Scientist: The target is an Actinomycetes polyketide cyclase/dehydrase/lipid transport protein: MRFDIVTKASPEQAYQAFTDFSDRRVRIWHRTLDAKKYELRDQGDTWAVAREGSARSPFWVVVRYDLSAPPMIRWTVLESSYGGGGDGFVRIAPADGGGSRIHAEWTTANARLAQRPLLFLIHHGPLPRMVARMWTATLDQYAGNAPG

The starting antibody Fv, numbered sequentially along each chain, is: VH: QVQLPESGPRLVKPSETLSLTCSVSGELISDDFYDWTWIRQHPGKGLEWIGNIYPDGITNYSPSLKTRLTISIDTSKNQFYLRLNSATAADTAVYYCARRYMYFGKSHPLGYGIDVWGQGTTVTVSS VL: DIVMTQSPLSLPVTPGEPASISCRSSQSLLFAKRVNMLDWYLQKPGQSPQLLIYLASNRASGVPDRFSGSGSGTYFTLKISRVEAEDVGVYYCMQSYQAPFTFGQGTKVEIK

The predicted pose of the binder on its target:
Amino acid sequence: MRFDIVTKASPEQAYQAFTDFSDRRVRIWHRTLDAKKYELRDQGDTWAVAREGSARSPFWVVVRYDLSAPPMIRWTVLESSYGGGGDGFVRIAPADGGGSRIHAEWTTANARLAQRPLLFLIHHGPLPRMVARMWTATLDQYAGNAPG
Amino acid sequence: QVQLPESGPRLVKPSETLSLTCSVSGELISDDFYDWTWIRQHPGKGLEWIGNIYPDGITNYSPSLKTRLTISIDTSKNQFYLRLNSATAADTAVYYCARRYMYFGKSHPLGYGIDVWGQGTTVTVSS
Amino acid sequence: DIVMTQSPLSLPVTPGEPASISCRSSQSLLFAKRVNMLDWYLQKPGQSPQLLIYLASNRASGVPDRFSGSGSGTYFTLKISRVEAEDVGVYYCMQSYQAPFTFGQGTKVEIK
Repeated sequence: MRFDIVTKASPEQAYQAFTDFSDRRVRIWHRTLDAKKYELRDQGDTWAVAREGSARSPFWVVVRYDLSAPPMIRWTVLESSYGGGGDGFVRIAPADGGGSRIHAEWTTANARLAQRPLLFLIHHGPLPRMVARMWTATLDQYAGNAPG
Repeated sequence: QVQLPESGPRLVKPSETLSLTCSVSGELISDDFYDWTWIRQHPGKGLEWIGNIYPDGITNYSPSLKTRLTISIDTSKNQFYLRLNSATAADTAVYYCARRYMYFGKSHPLGYGIDVWGQGTTVTVSS
Repeated sequence: DIVMTQSPLSLPVTPGEPASISCRSSQSLLFAKRVNMLDWYLQKPGQSPQLLIYLASNRASGVPDRFSGSGSGTYFTLKISRVEAEDVGVYYCMQSYQAPFTFGQGTKVEIK
């Protein structure tokens, strides 16, 4: 999974949206994050552990987020419903007009054989562009609702 | 070893277009740890950031140049370009292309900043 | 635009002595309450600029440990613990907190 987006959200606003692990997270990311799958398991100042899954997918992951080097966010899969691992990252950069350019990229690894055909379709079908549009809409909405 | 030679005409007539090419060697311009930057330095003056381009074609421009400026990228040639329309004597400068790195992860060294610079090319805008 | 102001603009130095250059920004460069988006560059005579310090305090690869950066928010300092003859040139701070990225005016370091 790999895509790039431009959003009205400033780099600070985008970072806040991606790193809010409170109960607000499912409301912010309502287009992509399934509230039934979401569980914050633990967090510190520069890390968080959460179970997450998309409403558009049968899968869930338990991931550890590494927040020690803003404006970059990375994660590693600790557990998954597909039996394997993975990792990913988000890179947030300034864009003209006070917004952001965001690069997102993640992989899945060592999935069970029965799950591999669906994971292939998820990564190589139209879903990356759909996710990019949903993330852009979410971040633009977040910027419009934020106190400044 | 990464190198960023600048090329293009060294003399540009007023009102014409200033065009430069940066040829990237030793590294893929499409790698998403990087963005690609133009910086200029007027005679006897400091550095001025002109703009940048990401591998996906997204650009940021200096507001003072934005109406005349186009930065573009060609990943198949491993090159990026500067086009500055309606040149004036005030555009006389040394022009640098540069690589900006930003990575904090497992597969590459940690780092940030404009870590590779071209040698610079002097462009004179004169009759 | 974020205005970057360096002081001093000219700094004559004696080899073996310490040197200090300051950089002030018109607004905070502190991102996410943790990271200052401020870099330092050196342009030696007749050369292209080179990265010295990134994110306020991290030395770039190959930079001697006599160079150190500090500061946060709107005020930053580059220090050279013992100046050497090869350290002459113009030093620039640059912010990457928001577009457009902006440089300070430069500080010319030269041997007395």

How does it sit?

Colleague: All structures and binding outcomes here come from computation, not measurement. The heavy chain covers strands bearing target R74, R91, R101 and H103, and reaches target D96. Light CDR-L1 rests against target helix residues P11, E12 and Y15 and loop residues P70 and P71.

Scientist: For the first trial, should heavy Y54W be considered a gain-of-binding variant?

Colleague: No, predicted binding is neutral. In CDR-H2, tyrosine lies against target A93 and R101. Tryptophan keeps only R101, and heavy D56 stops leaning on target D4. Either ring may cover the arginine adequately. Tyrosine stays.

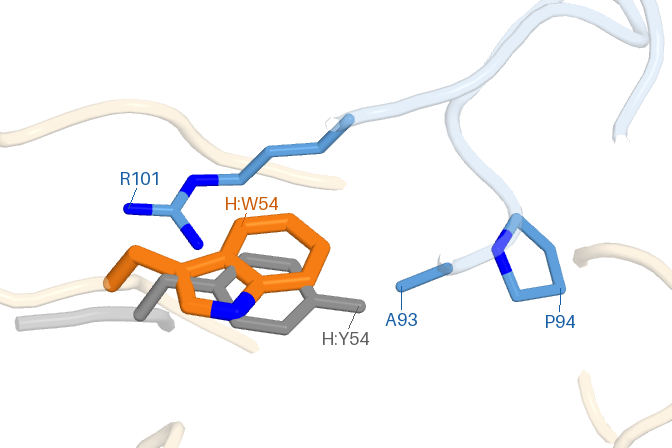
Heavy Y54W near target A93, P94 and R101, with the old side chain gray, the new orange and target residues blue. In every panel, a dashed line is a polar contact in that particular model; the description keeps to bonds found in a majority of the models.

Scientist: Heavy L28D + light Q98E: good idea or bad idea for binding?

Colleague: Bad idea; predicted binding drops. Heavy position 28, in CDR-H1, has no lasting target contact either way, and light position 98, in CDR-L3, only grazes target P94. Heavy F33 gains packing against target R91. These contacts don't explain the loss, and neither mutation is kept.

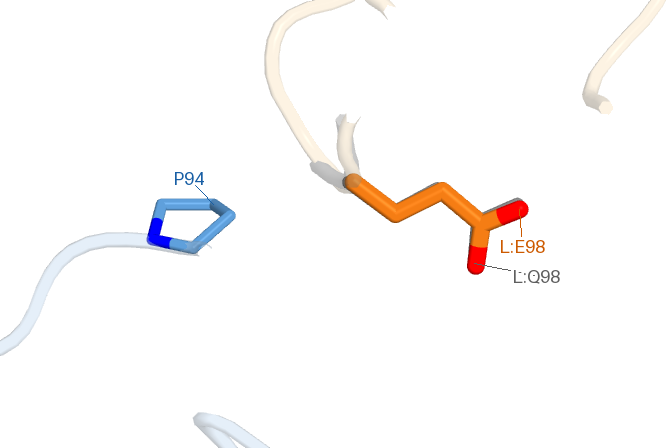
Light Q98E beside target P94.

Scientist: Does heavy Y54D compromise recognition of the target?

Colleague: Yes, severely, in the prediction. The variant can't be placed reliably on the target. Aspartate might seem a natural partner for target R101, but since tryptophan is tolerated, I infer that a broad ring matters more here than opposite charge.

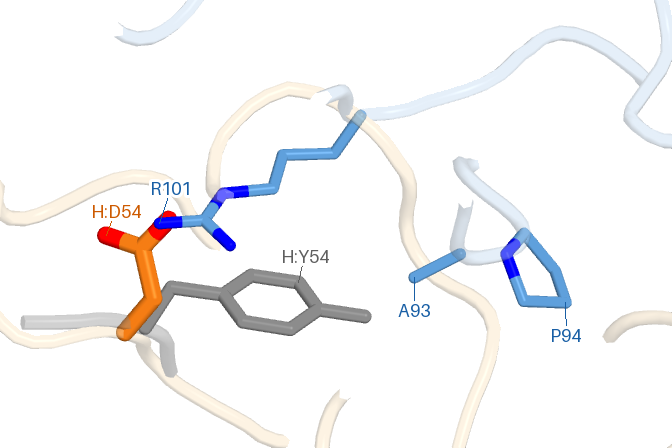
Heavy Y54D laid onto the earlier design's pose, near target A93, P94 and R101.

Scientist: Is heavy F104P a gain-of-binding variant?

Colleague: Yes, it is predicted to gain binding, and becomes the incumbent. This CDR-H3 phenylalanine rests on target A69, M72 and R74; proline trades that for a backbone hydrogen bond to R74. Heavy D32 gains a salt bridge to target R91 and heavy Y54 a hydrogen bond to target P94's backbone, while light M37 leaves target P71. Proline restricts the backbone, perhaps holding the loop in a suitable shape.

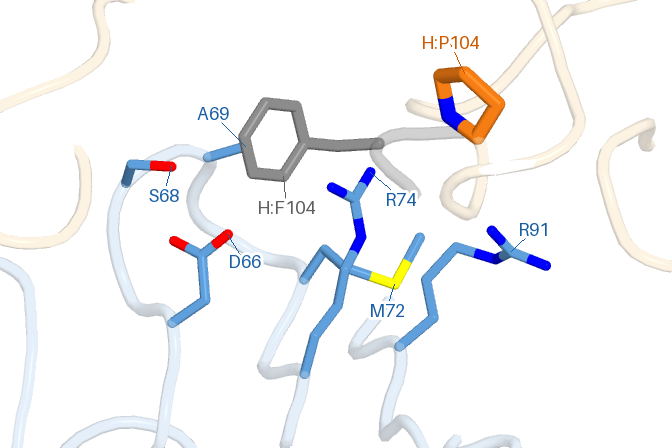
Heavy F104P among target residues including A69, M72, R74 and R91.

Scientist: Is heavy D32I a good idea or a bad one?

Colleague: A bad one; predicted affinity falls sharply. In CDR-H1, aspartate forms salt bridges with target R91 and R101 and a hydrogen bond with H103, despite target D4's like charge nearby. Isoleucine keeps the backbone bond to R91 and nestles against F89 and H103, but loses the polar side-chain interactions. A branched hydrophobe probably suits these polar surroundings poorly.

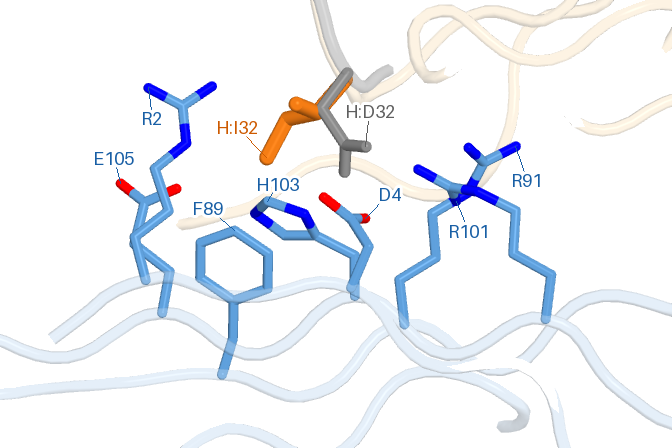
Heavy D32I amid target residues including D4, F89, R91, R101 and H103.

Scientist: Does heavy G105S compromise recognition?

Colleague: No, predicted recognition is essentially unaffected. The CDR-H3 glycine skims target M72 and R74, while serine makes no consistent contact. Heavy P104 loses its bond to R74, but light R34 gains hydrogen bonds to target Y15 and L67's backbone, and light M37 regains target P71. These shifts may cancel. The incumbent stands.

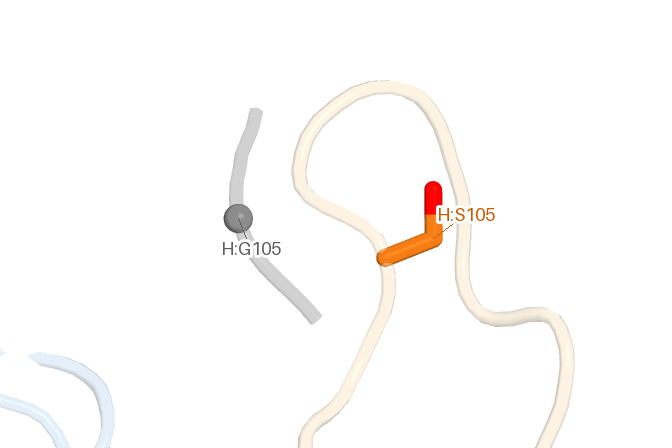
Heavy G105S, with the old binder laid onto the new pose and no target residue close enough to draw.

Scientist: Should heavy N60R count as gaining binding?

Colleague: No, it is predicted to lose a great deal. This CDR-H2 asparagine hydrogen-bonds to the backbone of target P94 and D96 and fits against A95 and D96. With arginine, no trustworthy pose emerges. It could in principle pair with D96, but may be too long for the space.

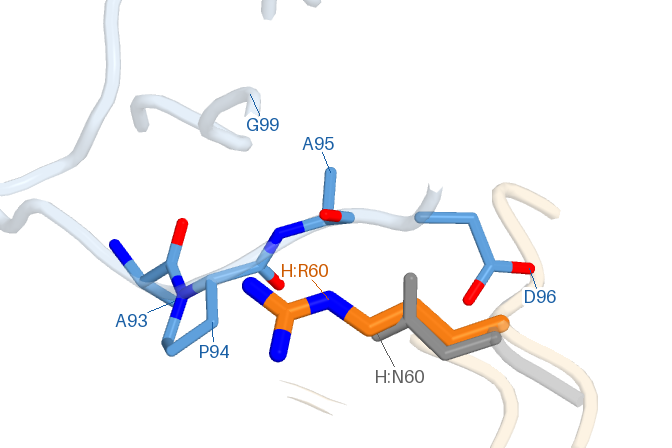
Heavy N60R laid onto the earlier design's pose, near target P94, A95 and D96.

Scientist: And heavy N60Q, good idea or bad?

Colleague: Bad; computed binding drops steeply. Glutamine keeps only the bond to target P94. Heavy Y61 loses its backbone bond to target D96, and heavy D32 its salt bridge to target R91 and hydrogen bond to H103, though light R34 gains one to target Y15. The same amide, one carbon farther out, seems enough to disturb the fit. Asparagine stays.

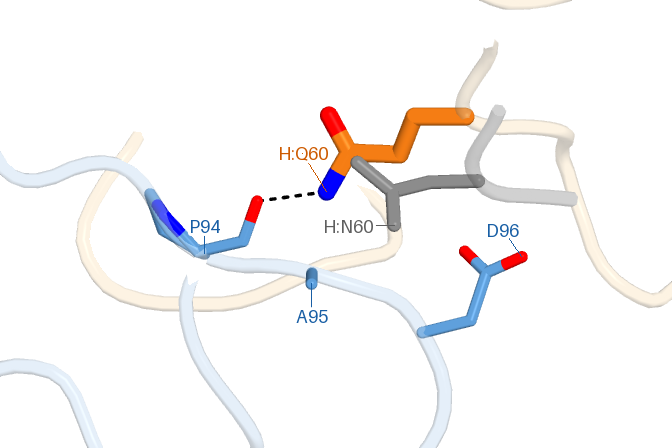
Heavy N60Q beside target P94, A95 and D96.

Scientist: Does heavy F33D + light A99V compromise recognition?

Colleague: No, predicted recognition improves, and both join the incumbent. In CDR-H1, heavy position 33 goes from resting against target R91 to forming a salt bridge with it. In CDR-L3, light alanine only brushes target P94, A95 and D96, whereas the larger valine settles onto P94 and A95. Heavy D32 loses its R91 salt bridge and H103 hydrogen bond, and heavy Y54 leaves target A93. Charge pairing and fuller nonpolar contact are both plausible causes; their shares can't be separated.

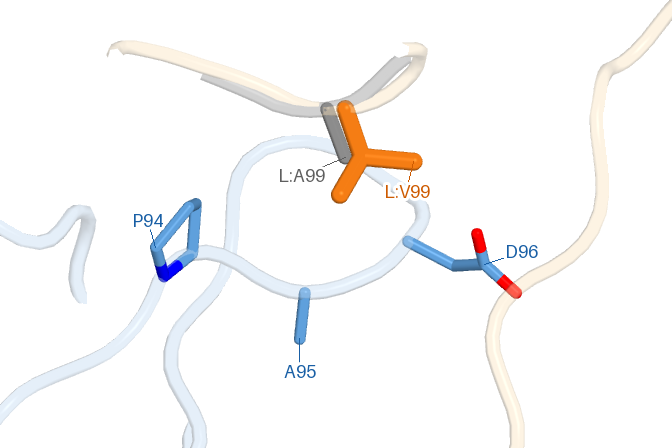
Light A99V beside target P94, A95 and D96.

Scientist: Is heavy D32S + heavy L110E a gain-of-binding variant?

Colleague: No, modelled binding is neutral. Heavy D32 now pairs with target R2 but sits near the acidic D4 and E105. Serine gives up both attraction and repulsion, hydrogen-bonds to E105, and retains the R91 backbone bond and H103 packing. Heavy position 110, in CDR-H3, has no persistent contact before or after. Neither mutation is adopted.

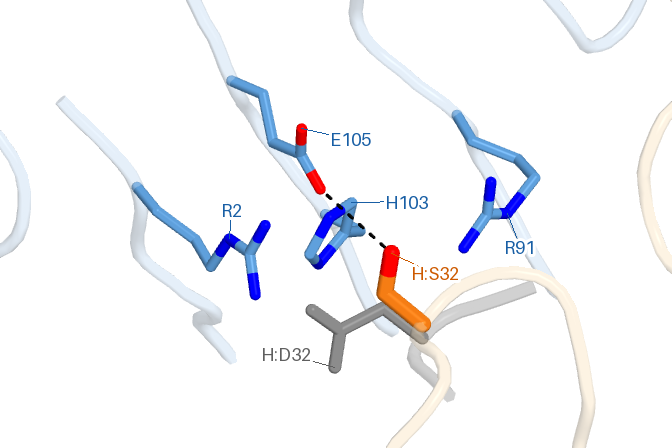
Heavy D32S among target R2, R91, H103 and E105.

Scientist: Light L30K + light A32D: good idea or bad?

Colleague: Bad; expected affinity falls. Both are in CDR-L1. Position 30 hardly reaches target E12 with either residue. Alanine at 32 lies against target Y15 and P70, with a backbone bond to E12. Aspartate keeps Y15 and that bond, but loses P70 and brings negative charge near E12. Light R34 gains a hydrogen bond to Y15. Repulsion may explain the loss, though the lysine could contribute. The incumbent stands.

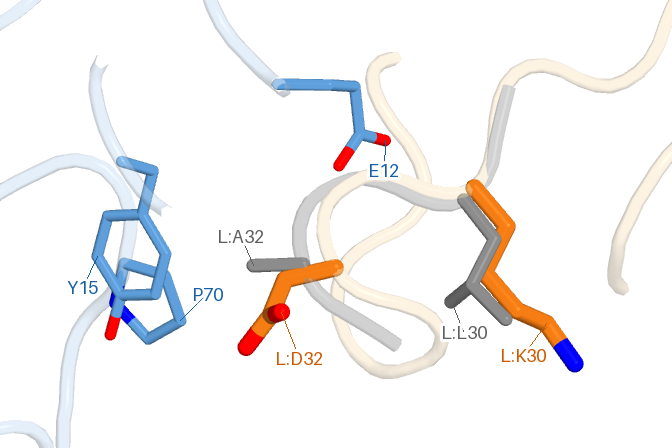
Light L30K + light A32D near target E12, Y15 and P70.

Scientist: Does heavy M102E compromise recognition?

Colleague: No, computed recognition is about the same. The CDR-H3 methionine lies along target R91 and makes a backbone hydrogen bond to it. Glutamate still lies there but exchanges that bond for a salt bridge, and light M37 picks up target P71. With heavy D33 already pairing with R91, another acid may add little. Methionine stays.

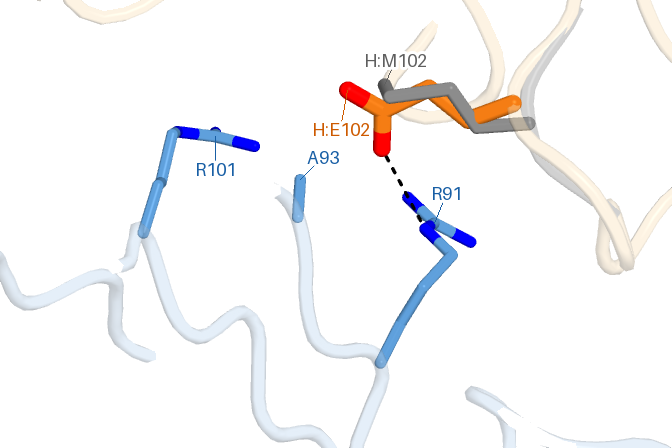
Heavy M102E near target R91, A93 and R101.

Scientist: Should heavy I58V be considered a gain?

Colleague: No, predicted binding is neutral. Isoleucine in CDR-H2 presses against target V6 and R101. The shorter valine just grazes them, and heavy D56 loses its packing against target D4. Snug contact here apparently contributes little. Isoleucine remains.

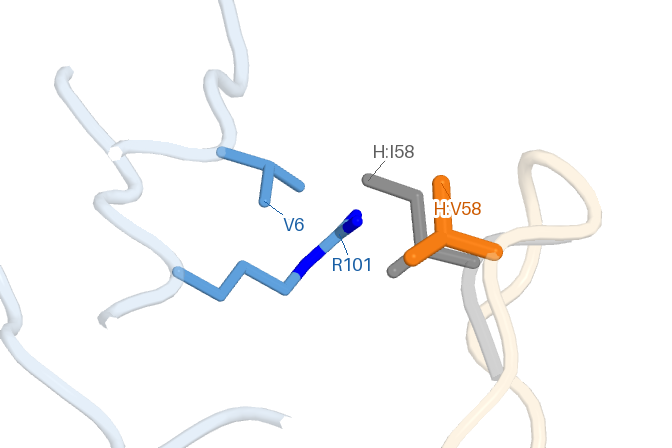
Heavy I58V beside target V6 and R101.

Scientist: Heavy N60R + heavy Y103D: good idea or bad?

Colleague: Bad; predicted binding plunges. Arginine touches target A95 and bonds to P94's backbone, but loses asparagine's hold on D96. In CDR-H3, position 103 keeps target M72 while swapping a backbone bond to R91 for a salt bridge. Heavy D56, I58 and P104 lose contacts with target D4, V6 and R74, respectively. N60R is the likely cause, given its earlier result alone; Y103D's own effect is unknown. Neither is kept.

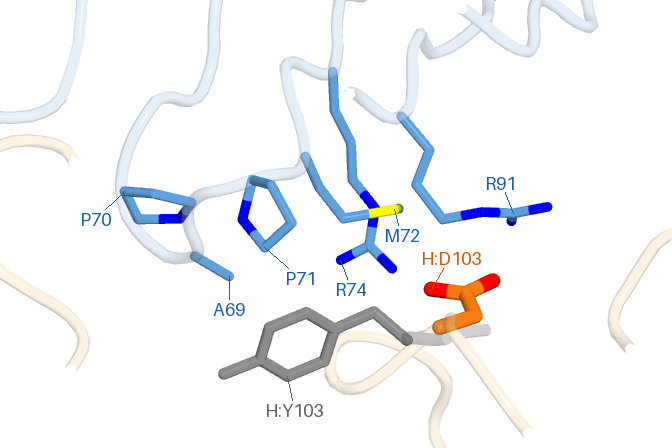
Heavy Y103D among target residues including M72, R74 and R91.

Scientist: Does heavy D32S alone compromise recognition?

Colleague: No, predicted recognition is unaffected, so aspartate stays. Serine again replaces the target R2 salt bridge and nearby repulsions with a hydrogen bond to E105, keeping R91 and H103. Set against isoleucine, this suggests that small size and polarity matter more than charge, although that trial preceded heavy F33D.

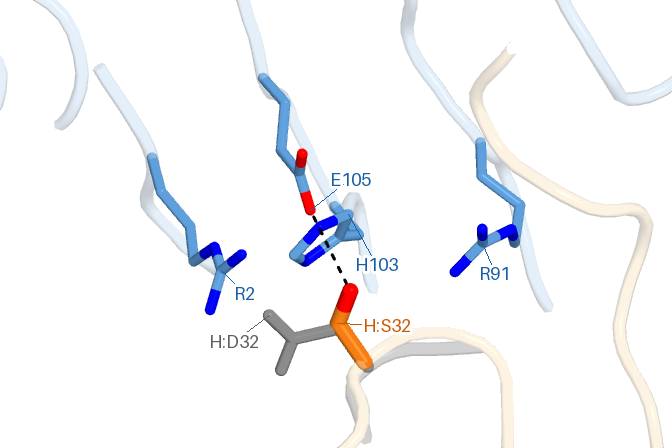
Heavy D32S beside target R2, R91, H103 and E105.

Scientist: Which design is best overall?

Colleague: The one with heavy F33D + heavy F104P + light A99V. It has a confidently modelled interface and is predicted to bind far better than the start: VH: QVQLPESGPRLVKPSETLSLTCSVSGELISDDDYDWTWIRQHPGKGLEWIGNIYPDGITNYSPSLKTRLTISIDTSKNQFYLRLNSATAADTAVYYCARRYMYPGKSHPLGYGIDVWGQGTTVTVSS VL: DIVMTQSPLSLPVTPGEPASISCRSSQSLLFAKRVNMLDWYLQKPGQSPQLLIYLASNRASGVPDRFSGSGSGTYFTLKISRVEAEDVGVYYCMQSYQVPFTFGQGTKVEIK

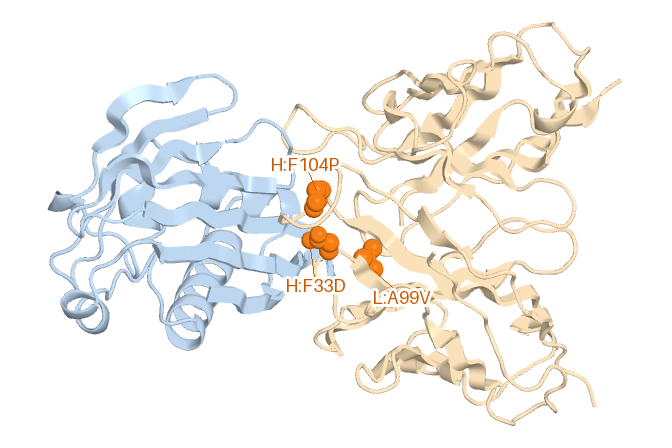
The final complex, target pale blue and binder pale orange, with side chains that differ from the start as orange spheres.

Scientist: So what does this target want?

Colleague: The predictions favor asparagine at heavy 60 against the target's P94–D96 backbone, an aromatic at heavy 54 over target R101, a small polar residue at heavy 32, and proline at heavy 104 beside target R74. As a pair, they favor aspartate at heavy 33 for target R91 and valine at light 99 for target P94 and A95. Light F31 and A32 supply nonpolar cover around target Y15 and P70, though neither is tested alone.

Avoid longer side chains at heavy 60, aspartate at heavy 54, a branched hydrophobe at heavy 32 and, tentatively, an acid near target E12. A new salt bridge does not by itself ensure better predicted binding.